Interviewer: The target is the pyridoxamine 5'-phosphate oxidase N-terminal domain-containing protein from Nitrososphaerota. Its site poses a mixed problem: greasy strands that want to be covered, basic side chains close by, and loops rich in proline and aromatic rings. A binder has to bury the first, answer the charge of the second and settle against the third. Here are the two chains we start from.

Target sequence: MSAGSTNLSEEELHHLFQFRNLVFLATLSKNGSPHVTPVWAEMVDDLILINTFESSAKNKHIINDKRIALSVVEQNNPYNMVSIKGRVIEQTTEGADEHLKRLAKRYLGLGKYYYRKPDHKRIILKIKPEKIMGLSIHPAFYFLAYSPWNK

Starting binder, 63 residues: MSIFEKLRKFFRIYFTAIRAVKELKEFAGDPDSTLSPEERRDIFKAAYKFFLAEFRGDPEDFI

Backbone model:
């Protein structure tokens, strides 16, 4: 039985972002349709920081509409999910390369290097959470509720 | 990795992406949560690319 939605404490939220958890960021395109991409994320103080390209679709969407949603699944408890509604309050290139390296170290491990598109200018999206909900999904419902055959 | 573990991993990725989209639709004033064909394509594309990258790639591969 799902435990339903609950608010998470600030300490629980910081704990969630200390791990290499799966994070999806949804943004609104200019026609109002949601667009979703996977992202690396961390929490610094009361803000969630995400790194992307300045030229990315997600960054362009945020210039027009600051509203976003995140979905996070804990690696150690895959039947708990956290959803976050919030707004981007800052977009900055200052420190963005160092931020990407920090995220890469966390997600890929010490000493790993990755390099994909050298000409892309990095930007930090700083997100202020407004509503945070935790959900528990019973293992049986996990496969049945999301099966394409059980709409 | 077995095929069952691959499917479980993919569905975890897929459902996480669906959740983000549904939450944003509610935030934007569309509580129906019905996924449009474009939204379904975006969700599948994001989940499939992330699954192929095995969570180790830079997310810039998804823009």
């Amino acid at each position: 039985m799902s435990a339903g939605s609950t608010n998470l404490s600030e300490e629980e939220l910081h704990h969630l972002f200390q791990f290499r958890n799966l994070v999806f960021l949804a943004t609104l395109s200019k026609n109002g349709s949601p667009h979703v991409t996977p992202v690396w994320a961390e929490m610094v103080d009361d803000l969630i920081l995400i790194n992307t390209f300045e030229s990315s679709a997600k960054n362009k969407h945020i210039i027009n509409d600051k509203r976003i949603a995140l979905s996070v699944v804990e690696q150690n408890n895959p039947y708990n999910m956290v959803s976050i509604k919030g707004r981007v309050i800052e977009q900055t290139t200052e420190g963005a390369d160092e931020h990407l390296k920090r995220l890469a170290k966390r997600y890929l491990g010490l000493g790993k290097y990755y390099y994909r598109k050298p000409d892309h200018k990095r930007i930090i999206l700083k997100i202020k959470p407004e509503k945070i909900m935790g959900l528990s999904i019973h293992p049986a419902f996990y496969f049945l509720a999301y099966s394409p055959w059980n709409k | 990795m077995s095929i069952f573990e691959k499917l479980r991993k993919f569905f975890r990725i897929y459902f996480t992406a669906i959740r983000a989209v549904k939450e944003l639709k509610e935030f934007a004033g569309d509580p129906d949560s019905t996924l449009s064909p474009e939204e379904r394509r975006d969700i599948f594309k994001a989940a499939y690319k992330f699954f192929l990258a095995e969570f180790r790639g830079d997310p810039e591969d998804f823009i």

Designer: No laboratory test stands behind any of this; the structures and the effects on binding are all computed. In the starting model, the binder's helix 1 lies over the target's strands. L24 sits among A26, L28 and I68 of the target, T16 meets F24 and S71, and E23 and E26 pair with K85. From helix 2, F50 covers target L22, F24 and P38. The tail places E60 beside target R122 and F62 on P38. This is the first reference.

Interviewer: Take the first mutant. On helix 1 it has A to L at position 17, R to K at position 19 and K to M at position 25; on helix 2, F to W at position 50. How does it fare?

Designer: It is a large predicted loss, so the reference stands. In the reference, A17 rests on target F24, R19 on S71 and L135, K25 on P34, and F50 on L22, F24 and P38. The mutant's modelled pose can't be trusted, so its new contacts can't be read. Added bulk at 17 may crowd F24, but the four substitutions were never separated.

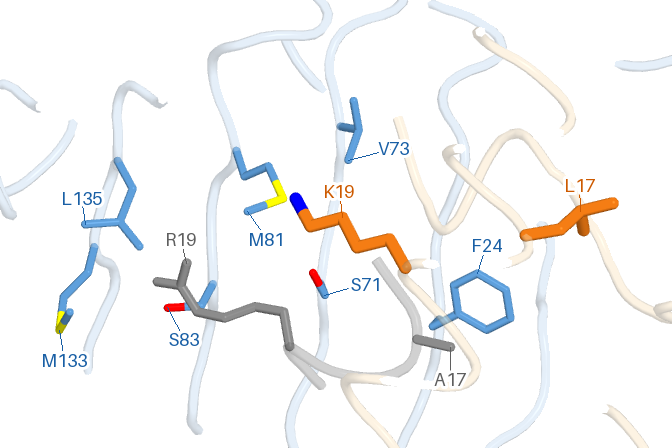
Old side chains in gray and new ones in orange for R to K at position 19 and A to L at position 17, near target F24, S71 and L135 in blue, with the mutant laid onto the earlier pose. In every panel, a dashed line is a polar contact in that particular model; a bond that most other predictions lack is treated as absent in the text.

Interviewer: Next, A to L at position 20 on helix 1, with G to E at position 57 in the loop after helix 2.

Designer: This pair is predicted to be deleterious, and the reference is kept. L20 touches more of the target than A20 did, adding A26, A69, L70 and S71 to F24. Yet the whole pose shifts, and T16 loses its packing on target L22 and F24. A likely reading is that the larger side chain pushes the helix off its seat. E57 only grazes L108, as G57 only grazed W40.

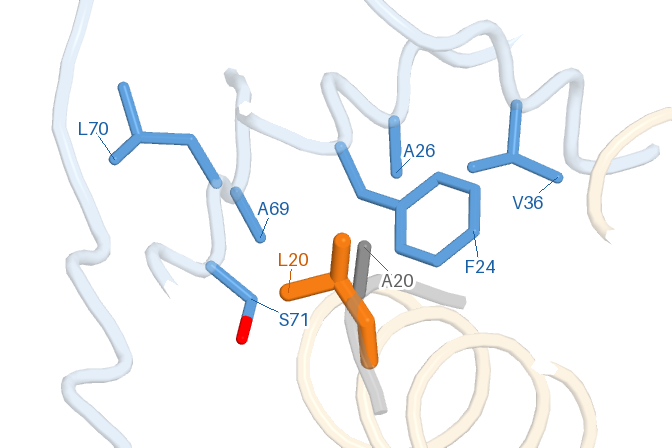
A to L at position 20, beside target F24, A26, A69 and S71.

Interviewer: Now two neighbours near the start of helix 1: F to E at position 11 and R to Q at position 12.

Designer: The mutant is predicted to be neutral, so it isn't carried forward. F11 brushes target Y142, and E11 packs against it a little more firmly. R12 sits on target P78; Q12 keeps that contact and adds V73. Neither position seems to depend on its original side chain here, probably because both contacts are slight.

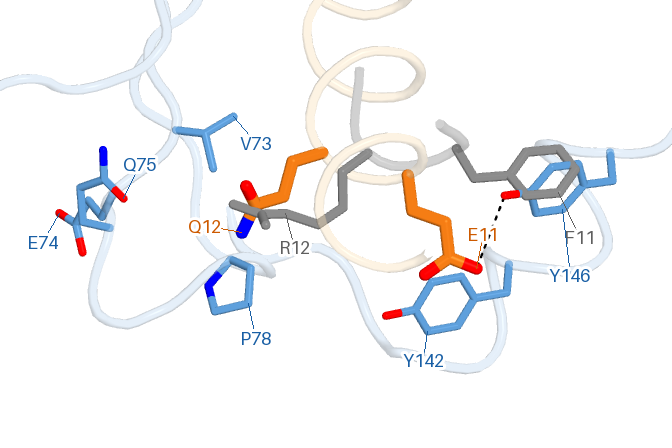
R to Q at position 12 and F to E at position 11, near target V73, P78 and Y142.

Interviewer: What about E to Y at position 23 on helix 1, together with D to H at position 42 on helix 2?

Designer: A large predicted loss; the reference doesn't change. E23 packs on target S83 and K85 and forms a salt bridge with K85, while D42 lies lightly by H35 and V36. The model offers no reliable pose for the mutant. Y carries no negative charge to answer K85, which may contribute, though H42 could be at fault too.

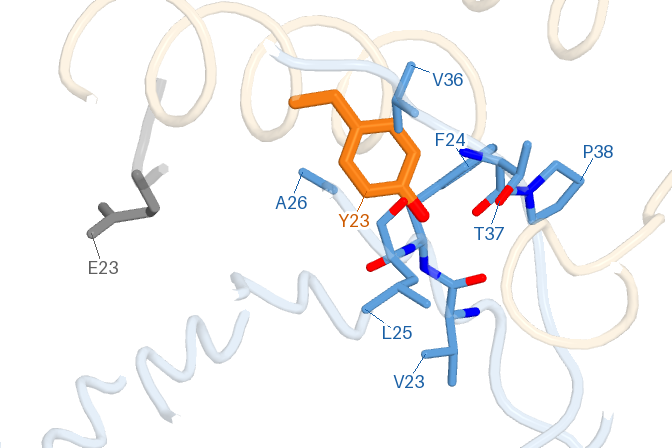
E to Y at position 23, laid onto the earlier pose, with target F24, A26 and V36 among the residues drawn.

Interviewer: Then T to V at position 16, mid-helix 1, and E to Q at position 60 in the C-terminal loop.

Designer: A predicted gain, and this mutant becomes the reference. V16 still packs on target F24, S71 and V73, and its backbone keeps the hydrogen bond to S71, though contact with L22 goes. Q60 gives up the salt bridge with target R122 and the packing on F53. V is greasier than T, which suits F24 and V73, but the benefit can't be assigned to one substitution.

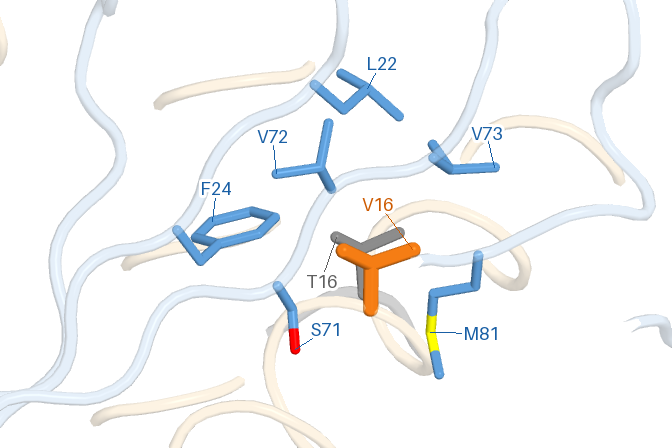
T to V at position 16, against target L22, F24, S71 and V73.

Interviewer: On that new reference, four changes: I to L at position 13 and F to D at position 27 on helix 1, A to V at position 46 on helix 2, and I to V at position 63 at the very end.

Designer: Strongly deleterious, by prediction, and the reference holds. Before the change, I13 packs on target F24, F27 on R67, K85 and G86, A46 on F24 and V36, and I63 on W40 and L100. No dependable pose is modelled afterwards. Replacing F27 with D removes a large greasy ring, a plausible cause, but any of the four could share the blame.

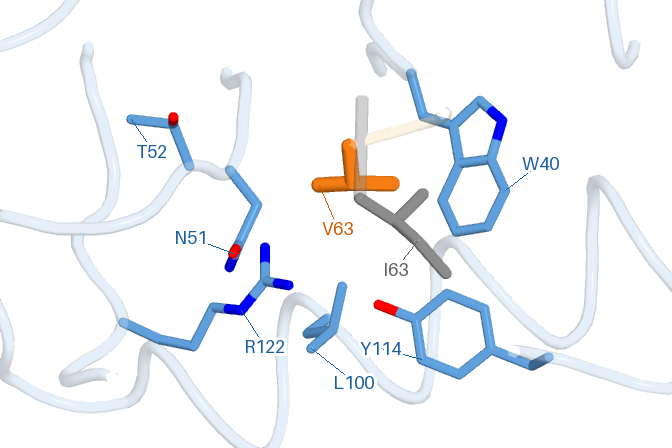
I to V at position 63, near target W40 and L100.

Interviewer: Two on helix 2: E to V at position 39 and A to W at position 46.

Designer: A predicted loss, so both are dropped. V39 packs on target P34 just as E39 did. W46 is where the contacts move: A46 sat on target F24 and V36, whereas W46 lands on T37 and P38. F27's backbone hydrogen bond to target R67 and D42's hydrogen bond to H35 also vanish. W is probably too large for the space A46 filled.

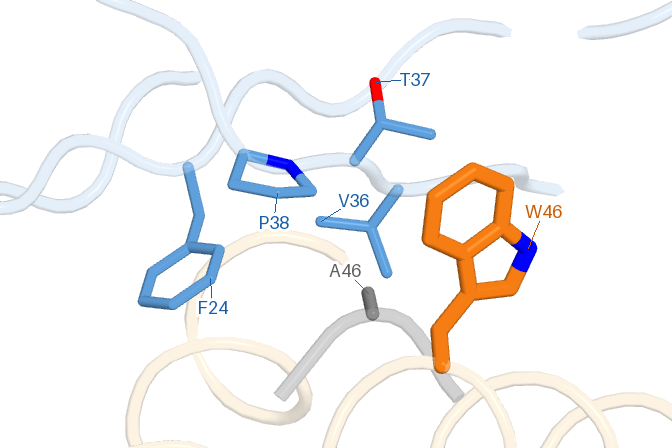
A to W at position 46, near target F24, V36, T37 and P38.

Interviewer: And I to F at position 13, E to T at position 23 and K to V at position 25, all on helix 1, plus K to Y at position 49 on helix 2?

Designer: The prediction is a large loss, and the reference remains. I13 packs on target F24, E23 on S83 with a salt bridge to K85, K25 on P34, and K49 barely meets P38. The mutant gives no pose worth interpreting. T23 can't form that salt bridge, which may matter, but the group was tested only as a whole.

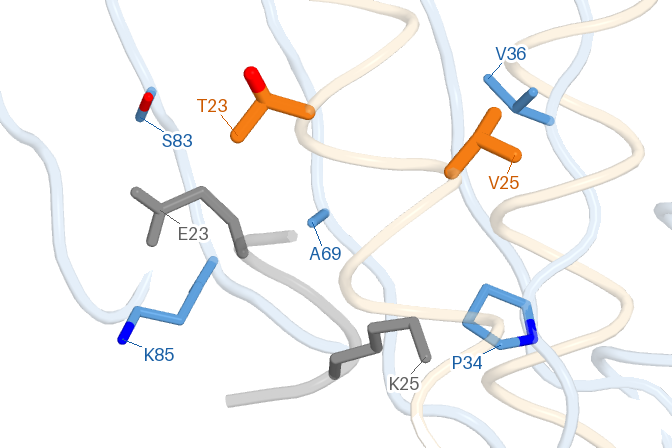
E to T at position 23 and K to V at position 25, laid onto the earlier pose, near target P34, S83 and K85.

Interviewer: How about F to G at position 11 on helix 1 with D to Q at position 42 on helix 2?

Designer: It is predicted to be beneficial, and it replaces the reference. Position 11 has no lasting target contact before or after. Q42 packs on target H35 and V36 and keeps the side-chain hydrogen bond to the backbone of V36, while the one to H35 is lost. Q can still hydrogen-bond without D's charge, which fits the result. What G11 adds, the contacts don't show.

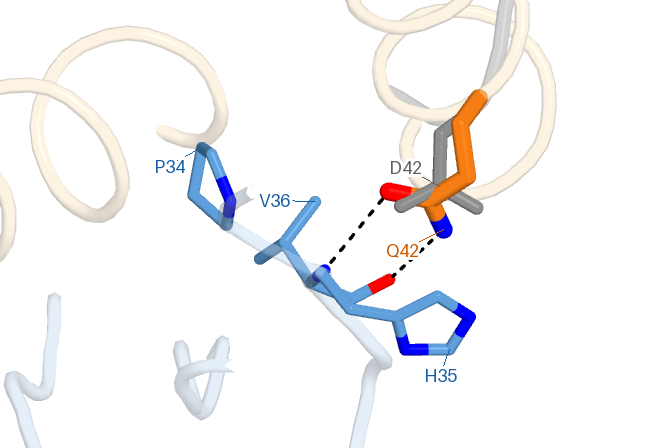
D to Q at position 42, beside target P34, H35 and V36.

Interviewer: From there, R to L at position 12 on helix 1 and Q to H at position 60 in the loop.

Designer: Predicted to be neutral, so the reference is unchanged. L12 packs on target P78, which R12 merely grazed, and H60 finds Y115 where Q60 had no steady partner. Against that, K49 loses P38. The modest new contacts and the lost one may simply offset each other.

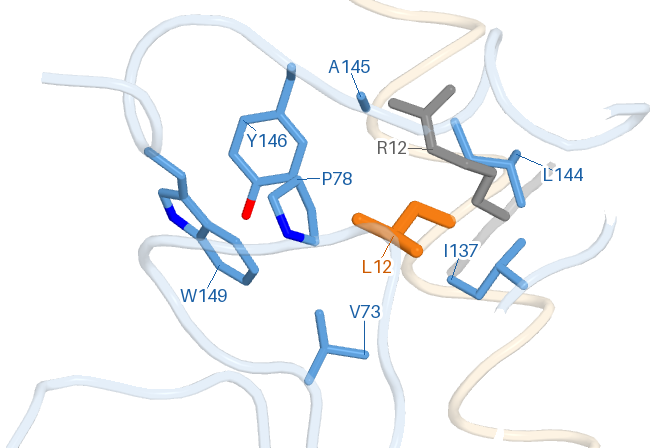
R to L at position 12, near target P78, A145 and Y146.

Interviewer: Now four together: I to Y at position 18 and K to R at position 25 on helix 1, then D to M at position 61 and F to L at position 62 in the C-terminal loop.

Designer: Another predicted gain, which sets a new reference. Y18 and M61 have no steady target contact, like the residues they replace. R25 still packs on target P34, and L62 still packs on P38 and W40. The pose shifts: K9 reaches P148, R12's side chain hydrogen-bonds to the backbone of P78, and Q42 regains H35. The contacts don't tell us which substitution is responsible.

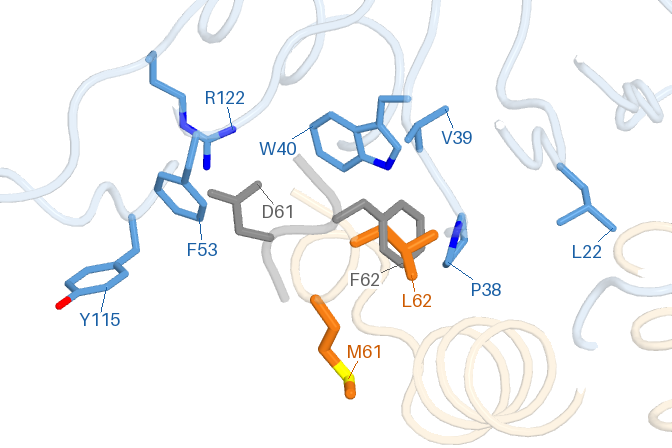
F to L at position 62 and D to M at position 61, near target P38, W40 and Y115.

Interviewer: Next, A to K at position 20 and E to Q at position 26 on helix 1, with E to Y at position 39 and F to Q at position 50 on helix 2.

Designer: A large predicted loss, and the reference survives it. A20 packs on target F24, with a backbone hydrogen bond to S71; E26 forms a salt bridge with K85; E39 skims S33 and P34; F50 packs on L22 and P148. The mutant has no trustworthy pose. Putting charged K20 and polar Q50 against greasy residues is a reasonable suspect, yet nothing isolates either.

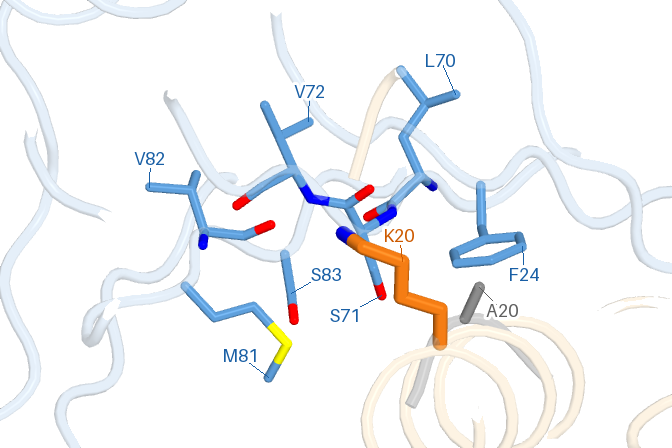
A to K at position 20, laid onto the earlier pose, near target F24, S71 and M81.

Interviewer: And K to F at position 9 on helix 1, I to L at position 43 and E to F at position 54 on helix 2, and Q to S at position 60 in the loop?

Designer: This is a predicted loss; nothing is carried over. F9 still packs on target Y146, P148 and W149, but K9's hydrogen bonds to N150 and to the backbone of W149 are gone. F54 loses the backbone hydrogen bond to N150. S60 keeps Y114 but loses L108 and the hydrogen bond to the backbone of Y115. L43 gains V36. The lost polar contacts probably outweigh the added grease.

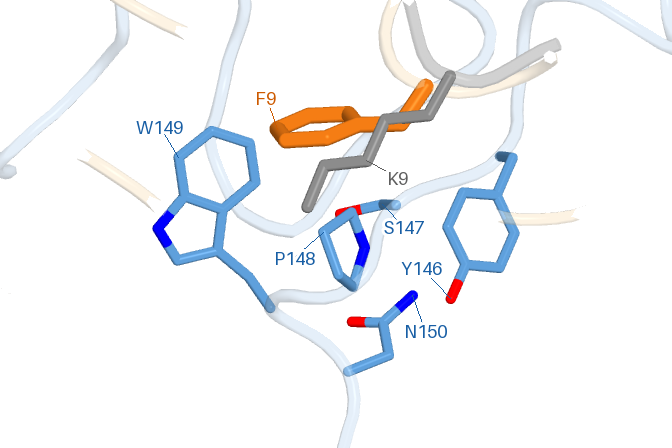
K to F at position 9, against target Y146, P148, W149 and N150.

Interviewer: What does F to A at position 27 on helix 1 do, alongside E to K at position 39 on helix 2?

Designer: Binding is predicted to suffer a large loss, so the reference keeps its place. F27 packs on target R67, K85 and G86. A27 loses all of that packing and has only a backbone hydrogen bond to R67. K39 skims S33 and P34 exactly as E39 did. The pose shifts as well. A is likely too small to cover this patch, although K39's reversed charge can't be excluded.

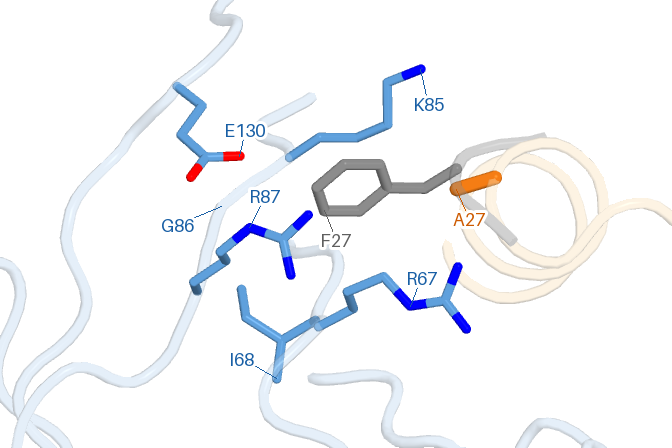
F to A at position 27, near target R67, K85 and G86.

Interviewer: Then R to M at position 12 and F to Y at position 27 on helix 1, E to I at position 54 on helix 2, and L to I at position 62 in the loop.

Designer: Together they are predicted to be deleterious, and the reference stays. Y27 keeps F27's packing on target R67, K85 and G86 and adds a hydrogen bond to E130. Elsewhere things slip. M12 loses the hydrogen bond to the backbone of P78, I54 loses W149 and the backbone hydrogen bond to N150, and I62 trades W40 for V39. Greasy side chains at 12 and 54 can't replace the lost polar contacts, a likely part of the cost.

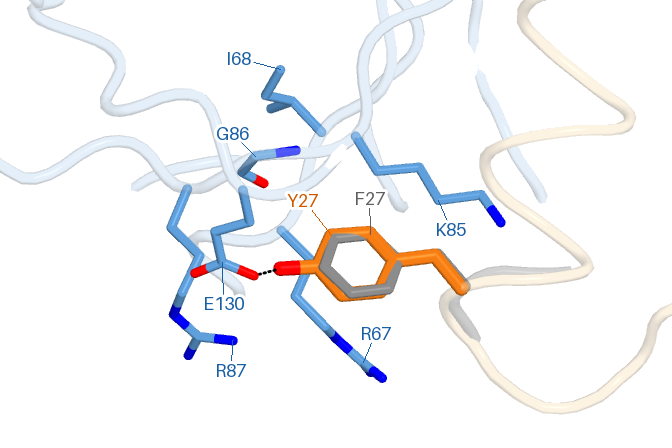
F to Y at position 27, near target R67, K85, G86 and E130.

Interviewer: On helix 2, Q to L at position 42, A to M at position 46 and A to M at position 47; in the loop, Q to L at position 60.

Designer: A predicted loss, with no change of reference. L42 gives up the hydrogen bonds to target H35 and to the backbone of V36. M46 keeps V36 but loses F24, and M47 finds nothing steady. L60 moves onto W40, leaving L108, Y114 and the hydrogen bond to the backbone of Y115. The pose shifts too. L can't make the side-chain hydrogen bonds that Q makes, which may explain some of the loss.

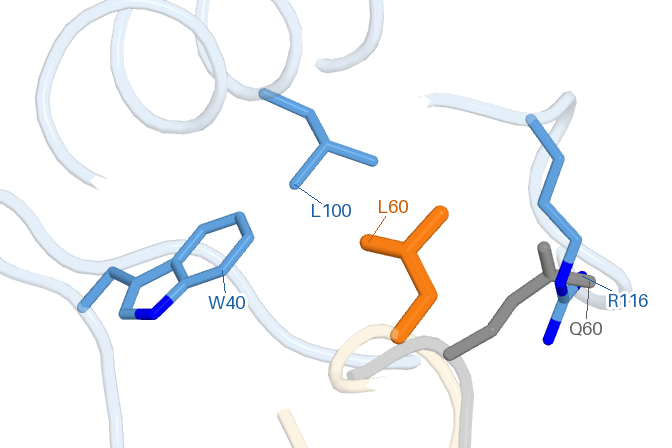
Q to L at position 60, with the old binder laid onto the new pose, near target W40 and L100.

Interviewer: Two on helix 1: A to G at position 17 and F to V at position 27.

Designer: The predicted loss is large, and the reference is retained. G17 only grazes target F24 and V36, where A17 packed on F24. V27 still packs on R67 and K85 and gains a backbone hydrogen bond to R67, but leaves G86. V covers less than an aromatic ring, a probable weakness, though G17 may also hurt.

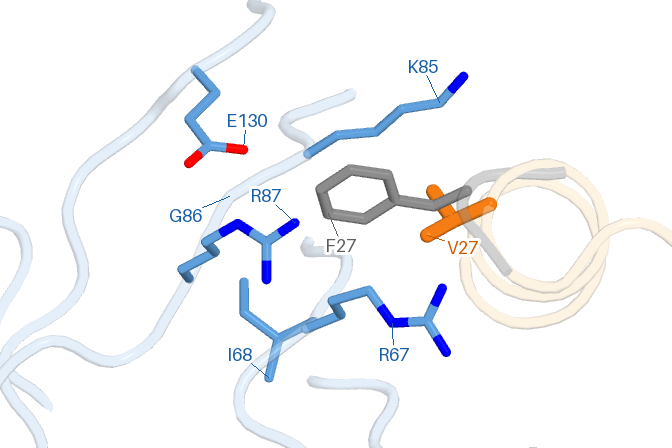
F to V at position 27, near target R67, K85 and G86.

Interviewer: Now F to R at position 15 on helix 1 and F to Y at position 50 on helix 2.

Designer: That one is predicted to be neutral, so the reference carries on. R15 packs on target Y142, A145 and Y146, where F15 barely met M81. Y50 keeps L22 and swaps P148 for P38. K9 loses P148 and R12 its hydrogen bond to the backbone of P78. Y keeps the aromatic ring at 50, which may be why the change is tolerated.

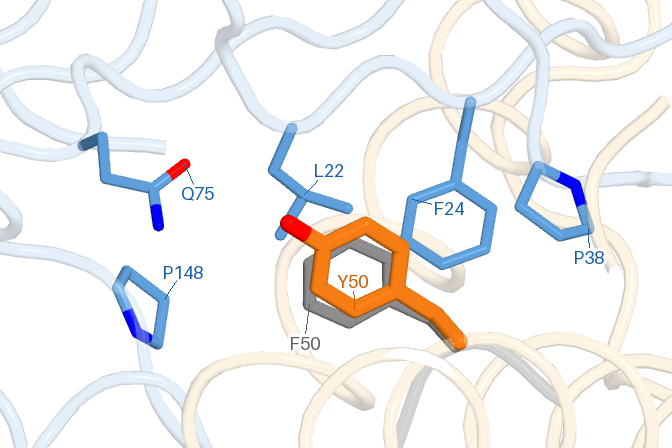
F to Y at position 50, near target L22, P38 and P148.

Interviewer: And E to D at position 26 with F to Y at position 27, side by side on helix 1?

Designer: The pair is predicted to be neutral, and the reference isn't replaced. D26 keeps the salt bridge with target K85. Y27 keeps the packing on R67, K85 and G86 and adds hydrogen bonds to R87 and E130. K9 and F50, however, both lose P148. Charge is conserved at 26 and the ring at 27, which probably accounts for the small effect.

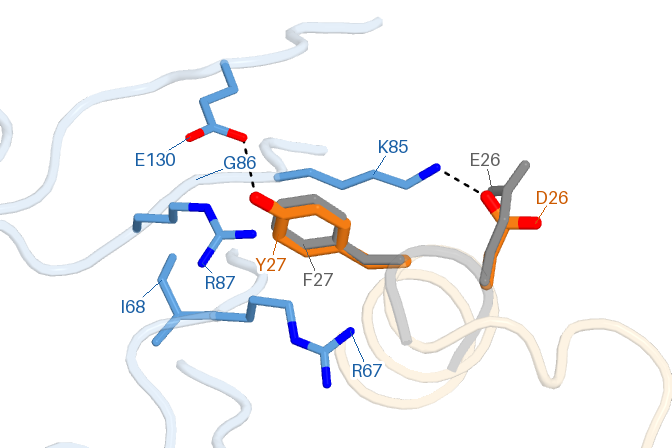
F to Y at position 27 and E to D at position 26, near target R67, K85, R87 and E130.

Interviewer: So which design comes out on top?

Designer: The mutant that brought in Y18, R25, M61 and L62, on top of V16, Q60, G11 and Q42. Compared with the starting binder, it is a large predicted gain, with a confidently modelled interface.

Final binder: MSIFEKLRKFGRIYFVAYRAVKELREFAGDPDSTLSPEERRQIFKAAYKFFLAEFRGDPQMLI

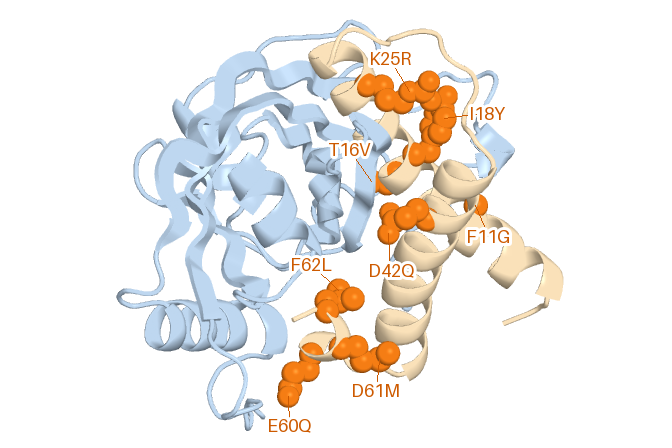
The whole final complex, with the target in pale blue, the binder in pale orange and the side chains that differ from the start as orange spheres.

Interviewer: What does this target want from a binder, then?

Designer: The predictions favor a helix 1 that sits close to the strands. Positions 17 and 20 face target F24 and seem to want a small A: L or G at 17, and L or K at 20, appear only in losing mutants. V at 16 suits the same greasy area. On helix 2, A46 also looks best left small, since V, W and M all came with losses.

Position 27 has the clearest pattern. An aromatic ring over target R67, K85 and G86 is favored, with Y tolerated in one pair, while D, A and V all came with large losses. Position 50 likewise seems to want a ring: Y is tolerated, although W and Q sit in failing groups. Near K85, keep acids at 23 and 26; D serves at 26, and every mutant lacking either acid is predicted to lose heavily.

At the edges, polar side chains earn their place. Q42 reaches target H35 and V36, K9 reaches W149 and N150, and Q60 reaches Y115. Greasy replacements there came with losses, though always in company. Position 12 is more forgiving, since Q and L were both neutral.

What to avoid is bulk against F24, lost charge beside K85, and grease where a hydrogen bond was. Most of these substitutions were tested in groups, so each lesson is a lean in the predictions, and whether the final design truly binds is still unknown.